The target is a phage integrase SAM-like domain-containing protein from Bacteroides.

Target sequence: MSNFIFFMRDVVGELQDSGNLGTAHVYRSSLNAVLGFHGDDSLRFVDITPEWLKGFEVYLRARGCSWNTVSTYLRTLRAVYNRAVDRGKAEHVPRLFRSVYTGTRADRRKALDGDEMRKVLGSLPRESSVPPPLKRAQELFALMFLL

Starting minibinder sequence: SDEMELQLKLKAMDVDEEVEKIKNASPGARKFIKKMLKEVIKDFKNPPEVTEFTKFMYKIFSKILKKVEQ

In silico complex, binder last:
Amino acid sequence: MSNFIFFMRDVVGELQDSGNLGTAHVYRSSLNAVLGFHGDDSLRFVDITPEWLKGFEVYLRARGCSWNTVSTYLRTLRAVYNRAVDRGKAEHVPRLFRSVYTGTRADRRKALDGDEMRKVLGSLPRESSVPPPLKRAQELFALMFLL
Amino acid sequence: SDEMELQLKLKAMDVDEEVEKIKNASPGARKFIKKMLKEVIKDFKNPPEVTEFTKFMYKIFSKILKKVEQ
């Protein structure tokens, strides 16, 4: 069973050794975030499922990461995973990253739509049947934050 | 207070970043956010009592909508 953490550490080392310090920094930041989410270095490639990736995305957002940072980290993980597939260290999984944000602004737009936003609003605490102006402003801010 | 808390959150917000997020959201999400922006702006345009809080709410959300529509 190939270990994802050890493989990614090797990739970071290769980037550092070749002088690709900016890219190495991004990969190291992504690795540190993965370690923070998973809790130790036991993560194998087979443990990276769509469900695990969604949990990681939620974790990153809960830490206050912008969607741009989330995309950078998830694109980095996708690149590392694909390299491991090319090297026979991991199995290809079709659409493994389909449910998480790995794109540009266009892919980000798919995170929530108007109907989904209405559902989120319906789940927020309400003090009356018609929200007062302060409550509507609070709800607007919450939706903007989730984008 | 809840007013102070919201005002602090909005003051810490990167307006240009938030505008870009709205512009690049799905068409449905963008349309919904723009509708809510218009409603909140209306709430604070002619409030029953004009305060520093209501002035700031009108100003910041009007700025966001204007930038989104550019």

All structures and outcomes described here are computed predictions, and none is an experimental measurement.

The first candidate makes four replacements in the binder, N24D, A25K, F53E and I64V, and gives a predicted loss. Originally, F53 rests against target L134 and I64 against target M144, while N24 and A25 contribute little contact. The candidate cannot be placed reliably on the target. Weakened hydrophobic contacts may be responsible, but no replacement can be singled out. The starting design remains the baseline.

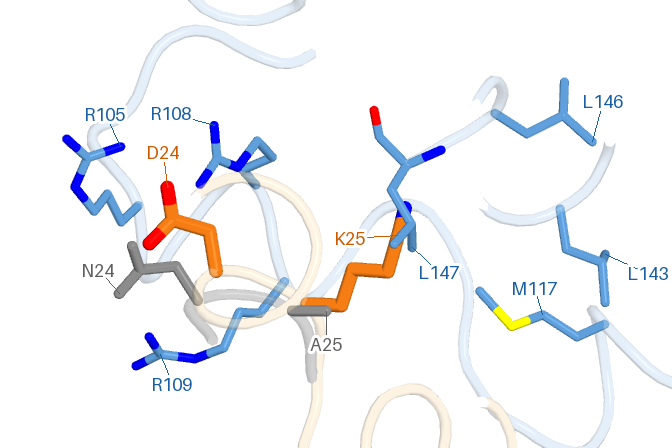
Binder A25K and N24D are shown near target R109, M117 and L147, with old side chains gray, new ones orange and target residues blue. Only one of the repeated predictions is pictured each time, with dashes for its possible hydrogen bonds; the text counts only contacts that most of the models share.

E18Q, in the binder's second helix, brings a predicted gain. The glutamate only grazes target M144, whereas glutamine lies against it and hydrogen-bonds to its backbone, as binder K21 gives up its own bond there. An amide can donate a hydrogen bond and a carboxylate cannot, which may help. This candidate becomes the baseline.

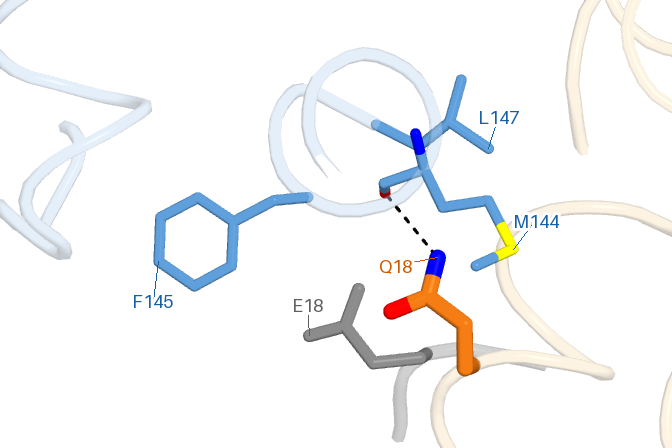
Binder E18Q is shown with target M144, F145 and L147.

In the first helix, L10E produces a predicted loss. Leucine sits against target F141, but glutamate finds no lasting partner, probably because a charge suits an aromatic surface poorly. The binder shifts: its L6 leaves target A137, Q138 and F141, while its M4 meets target V130, L134 and Q138.

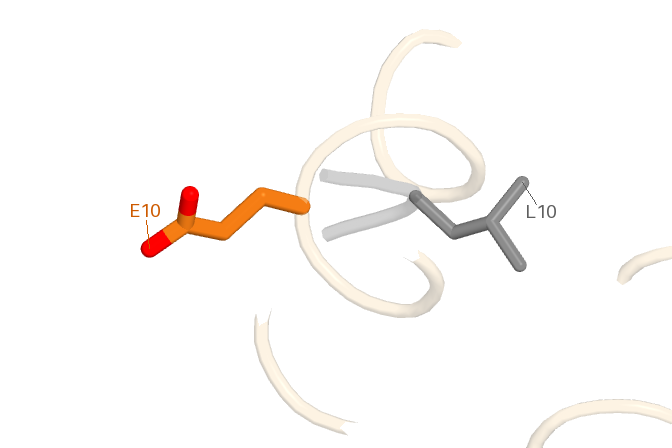
The close-up shows binder L10E.

F32Q, in the third helix, leaves the prediction essentially unchanged. Phenylalanine contacts target G114, M117, R118, L121 and L143, while glutamine merely brushes L143. The contacts do not explain why so much packing is dispensable. The baseline keeps F32.

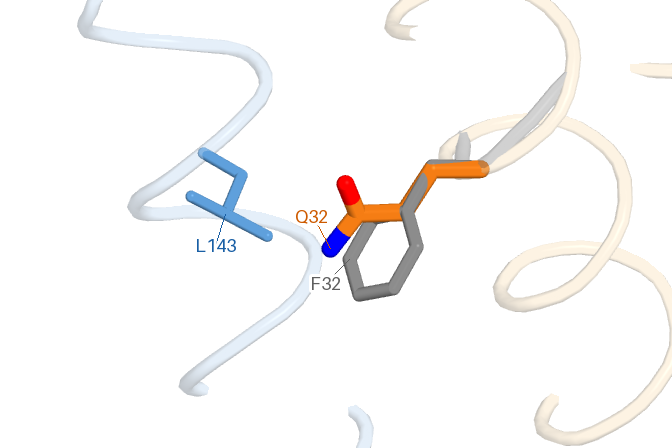
Binder F32Q is shown beside target L143.

One helical turn along, M36L is a predicted loss. Methionine reaches target L121, E139, L140 and L143, and leucine retains only L140. Both are hydrophobic, so the site appears to reward the reach and flexibility of an unbranched chain.

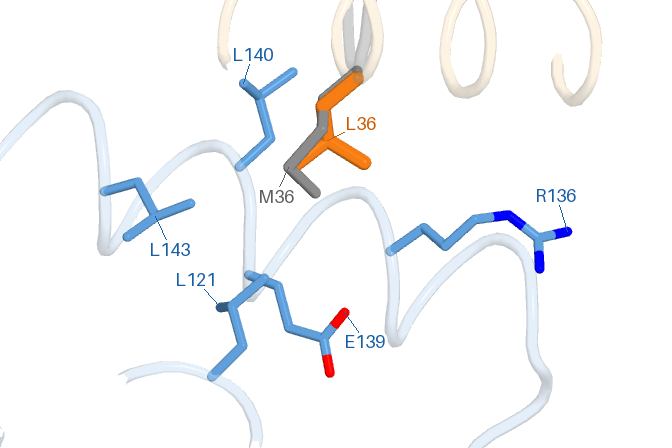
Binder M36L is shown among target L121, R136, E139, L140 and L143.

The neighboring replacement L37K causes a large predicted loss. Leucine lies against target L140, and with lysine no dependable binding arrangement emerges. The likely cost is that of forcing a charge into a nonpolar contact.

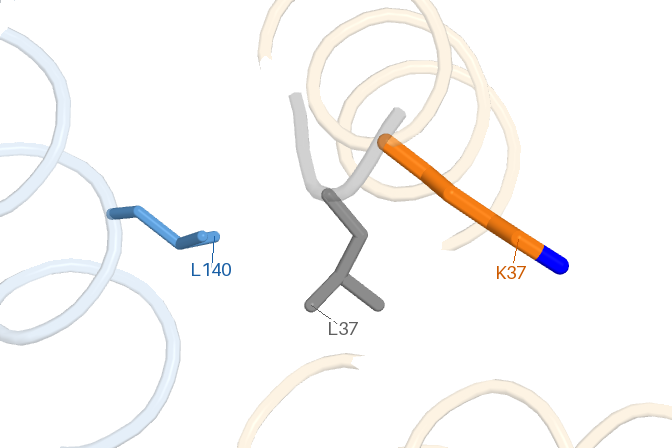
Binder L37K is shown beside target L140.

Combining K21R, F32L, D43Y and I64K gives a large predicted loss. In the baseline, K21 touches target L147, F32 covers the patch around target M117, D43 forms a salt bridge with target R136, and I64 meets target M144. The candidate has no reliable placement. Lysine at hydrophobic position 64 is a plausible cause, although the effects cannot be separated.

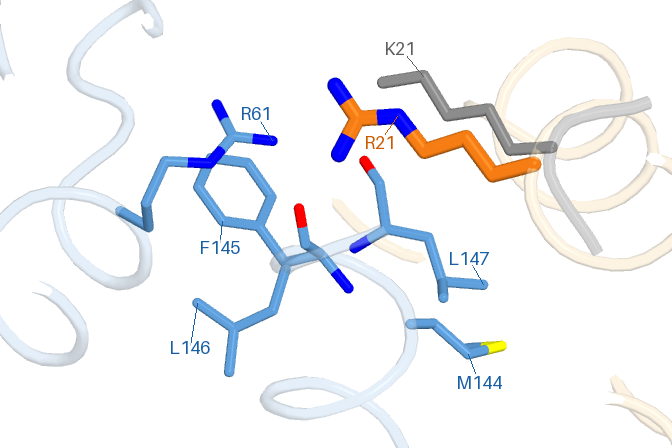
Binder K21R is shown near target R61, M144 and L147.

Reversing a charge in the first helix with E3K leads to a predicted loss. Glutamate rests on target L134, while lysine holds no steady contact. The binder shifts, gaining contacts through M4 and losing them through L6 just as with L10E, which suggests that this exchange is unfavorable.

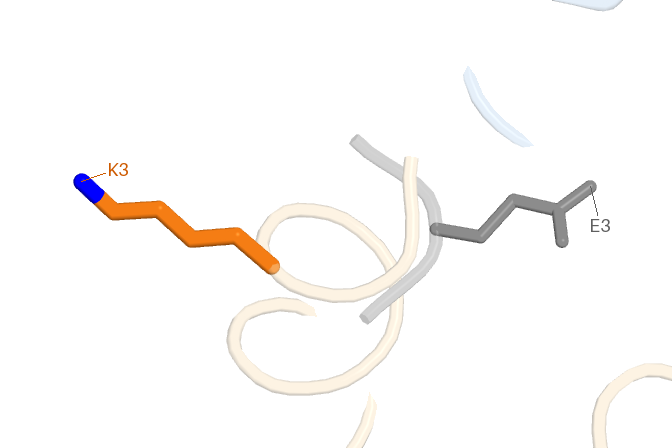
The close-up shows binder E3K.

The next candidate carries D2E, Q7E, R30K and F32Q, and the result is a predicted gain. E2 hydrogen-bonds to target Q138, which the shorter aspartate scarcely reaches, and E7 forms a salt bridge with target R83 where glutamine has no partner. Binder S1 also gains backbone hydrogen bonds to target S18 and N20, and binder M4 meets target E14. Position 30 still makes no steady contact, and Q32 retains target M117. Since F32Q alone is neutral, the first helix is the likelier source of the gain, though no replacement there is isolated. All four enter the baseline.

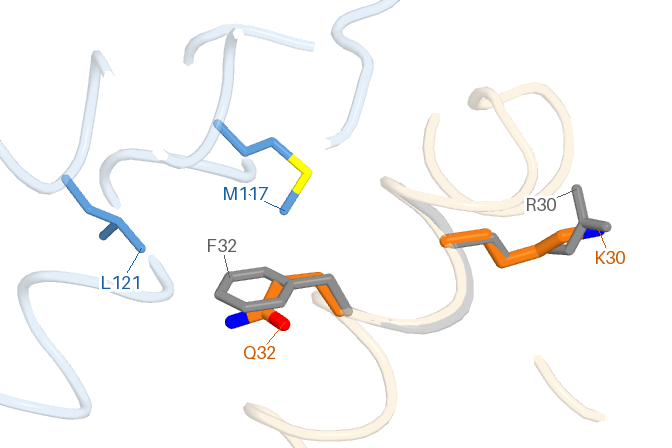
Binder F32Q and R30K are shown with target M117 and L121.

At the end of the first helix, A12G yields a predicted loss. Alanine touches target R75 and hydrogen-bonds through its backbone to target R78. Glycine keeps neither contact, and the binder shifts, losing the new S1 and M4 interactions. Removing the methyl group may both reduce packing and loosen the helix.

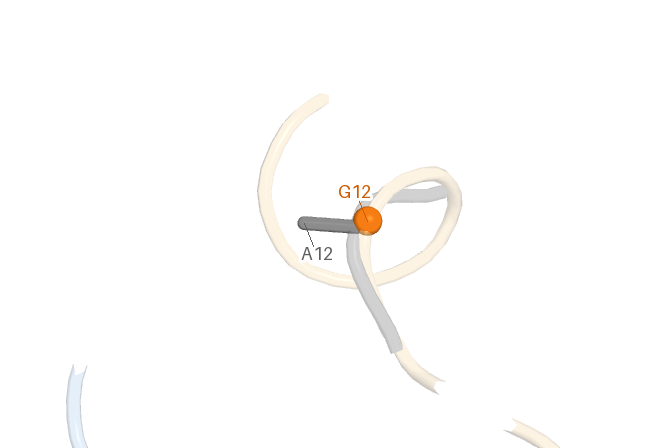
The close-up shows binder A12G.

Together, E7A, L8H, D16N and E17K amount to a predicted loss. The salt bridges from E7 to target R83 and from D16 to target R95 disappear, as does the packing of L8 against target L15 and Y27. Position 17 has no lasting partner in either form. The binder moves, bringing its S26 and G28 to target F37, which apparently does not compensate.

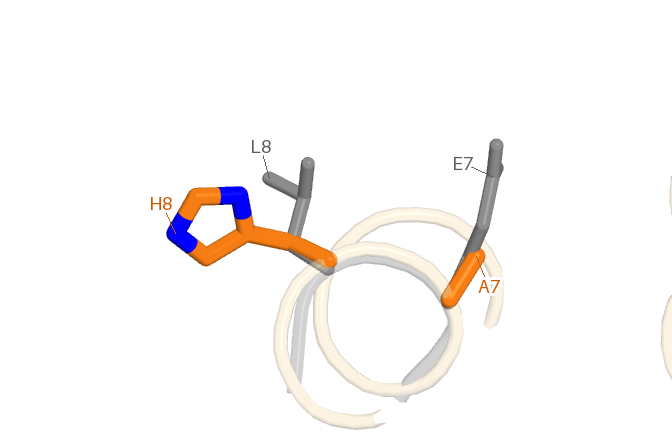
The close-up shows binder L8H and E7A.

A29G, early in the third helix, registers a predicted loss. Alanine contacts target M117, whereas glycine makes a backbone hydrogen bond with target L112. The new bond seems to be worth less than alanine's packing and helical preference.

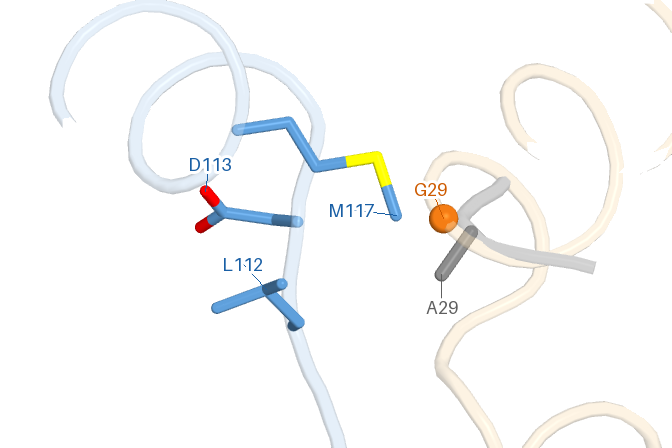
Binder A29G is shown with target L112, D113 and M117.

With E7F, L8F, A12R and A25S, there is a large predicted loss. Position 7 loses target R83, position 8 loses target L15 and Y27, and position 12 loses target R75 and R78, while position 25 still skims target L147. The shifted binder also places its E2 near the like charge of target E127. The first helix may be unable to fit so much added bulk against the target.

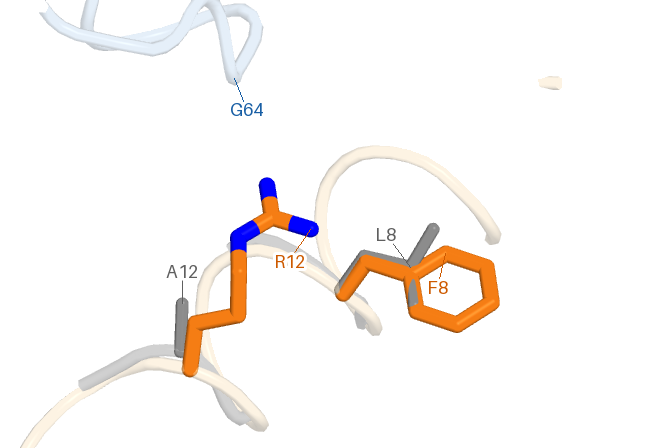
Binder A12R and L8F are shown with target G64.

In the third helix, E39Y results in a predicted loss. Glutamate has only a glancing contact with target R136, and tyrosine has no steady one. So small a change explains little, though attraction between the acid and the arginine may matter.

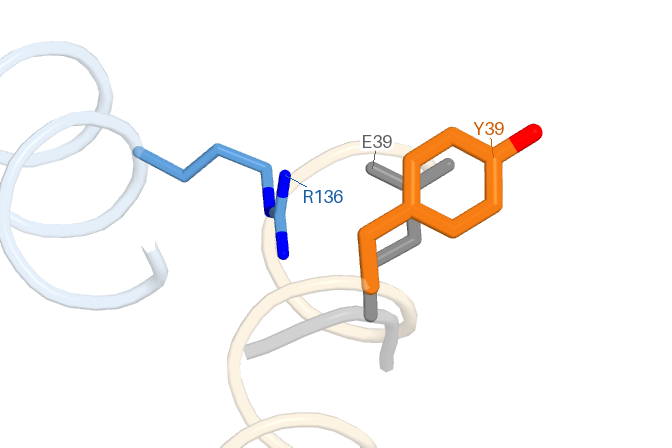
Binder E39Y is shown beside target R136.

A turn further on, D43N delivers a predicted gain. Asparagine preserves the contact with target P133 but surrenders the salt bridge to target R136. That arginine now pairs with binder E39, and binder M36 gains contacts with target R136 and L121. Removing one of two competing acids plausibly lets the arginine settle in a better position. N43 joins the baseline.

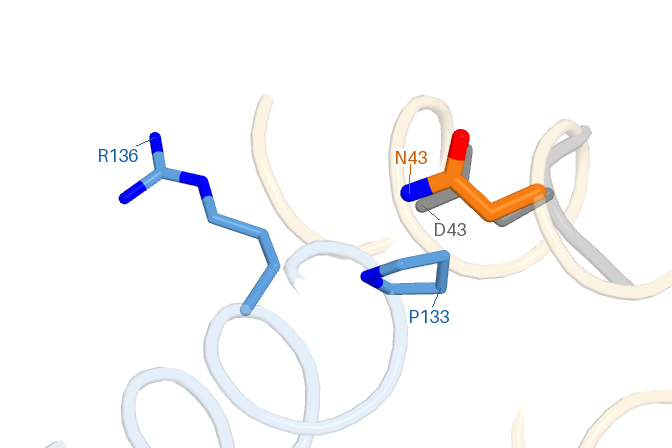
Binder D43N is shown with target P133 and R136.

At the binder's amino terminus, S1D is a predicted loss. Both residues hydrogen-bond through their backbone to target S18 and N20, but aspartate keeps only part of the bonding to S18. That difference, or the added charge, may account for the result.

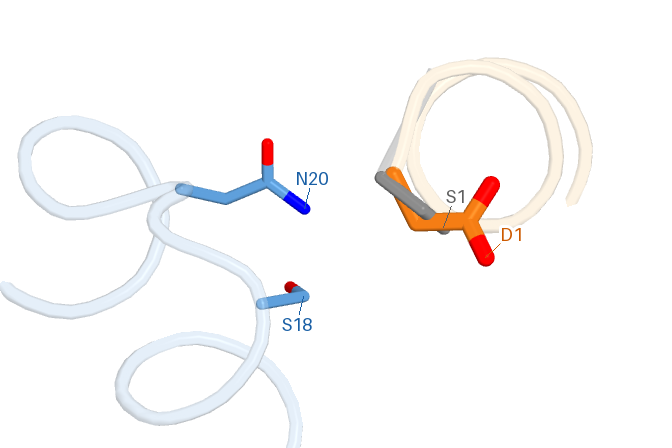
Binder S1D is shown with target S18 and N20.

Back in the second helix, Q18V gives a predicted gain. Valine stays against target M144 without glutamine's hydrogen bond. Elsewhere, binder F61 reaches M144, binder E2 meets target V130, and binder S26 adds a backbone hydrogen bond with target L112. In exchange, binder D14 loses its salt bridge to target R78, and binder I33 leaves target L140 and L143. Across glutamate, glutamine and valine, the useful feature seems to be uncharged packing against M144, with the hydrogen bond dispensable. V18 is carried forward.

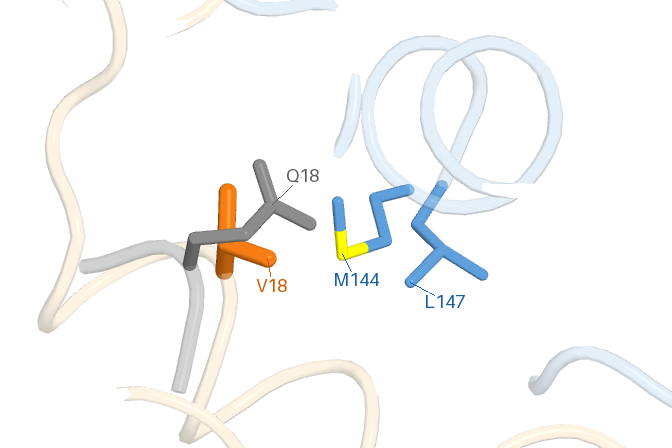
Binder Q18V is shown with target M144 and L147.

E7Y, in the first helix, brings a large predicted loss. Tyrosine cannot reproduce glutamate's salt bridge to target R83, and the candidate finds no convincing position on the target. The missing charge and the bulky ring may both contribute.

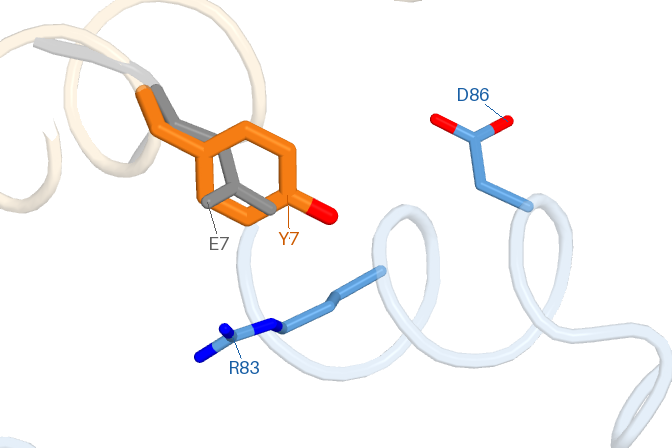
Binder E7Y is shown with target R83 and D86.

The best design overall is therefore the baseline reached with Q18V. It differs from the start by D2E, Q7E, E18V, R30K, F32Q and D43N, which together give a large predicted gain and a confidently modelled interface.

Final sequence: SEEMELELKLKAMDVDEVVEKIKNASPGAKKQIKKMLKEVIKNFKNPPEVTEFTKFMYKIFSKILKKVEQ

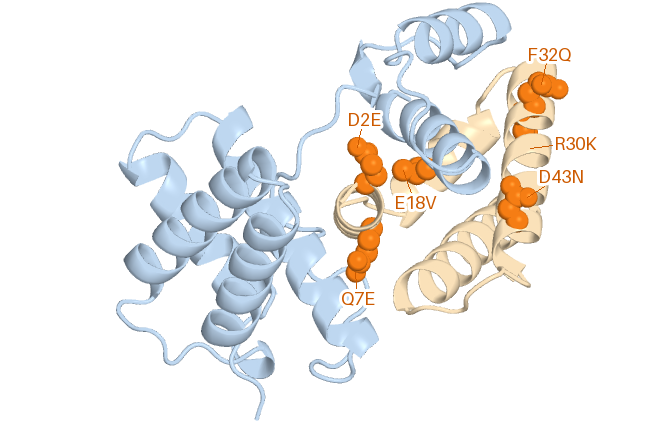
The whole final complex is shown with the target pale blue, the binder pale orange and side chains that differ from the start as orange spheres.

The predictions favor a binder that covers the target's hydrophobic surface around L140, F141 and M144 with nonpolar side chains. Binder L10 and L37 suit this surface, position 36 prefers methionine's reach, and position 18 does best with valine among the residues tried. Binder L6, I22, V40, F61 and I64 complete the modelled patch, although none is tested alone. Position 32 does not need an aromatic ring.

Around this patch, the predictions favor carefully placed polar groups: glutamate at binder position 7 for target R83, and glutamate at 39 for target R136, with neutral asparagine at 43. They also favor a first helix held along the target, with serine at position 1 and probably with L8 against target L15 and Y27. The changes to avoid are charges at the hydrophobic positions 10 and 37, glycine in place of the helical alanines 12 and 29, lysine at 3, and aromatic rings in place of the acids at 7 and 39.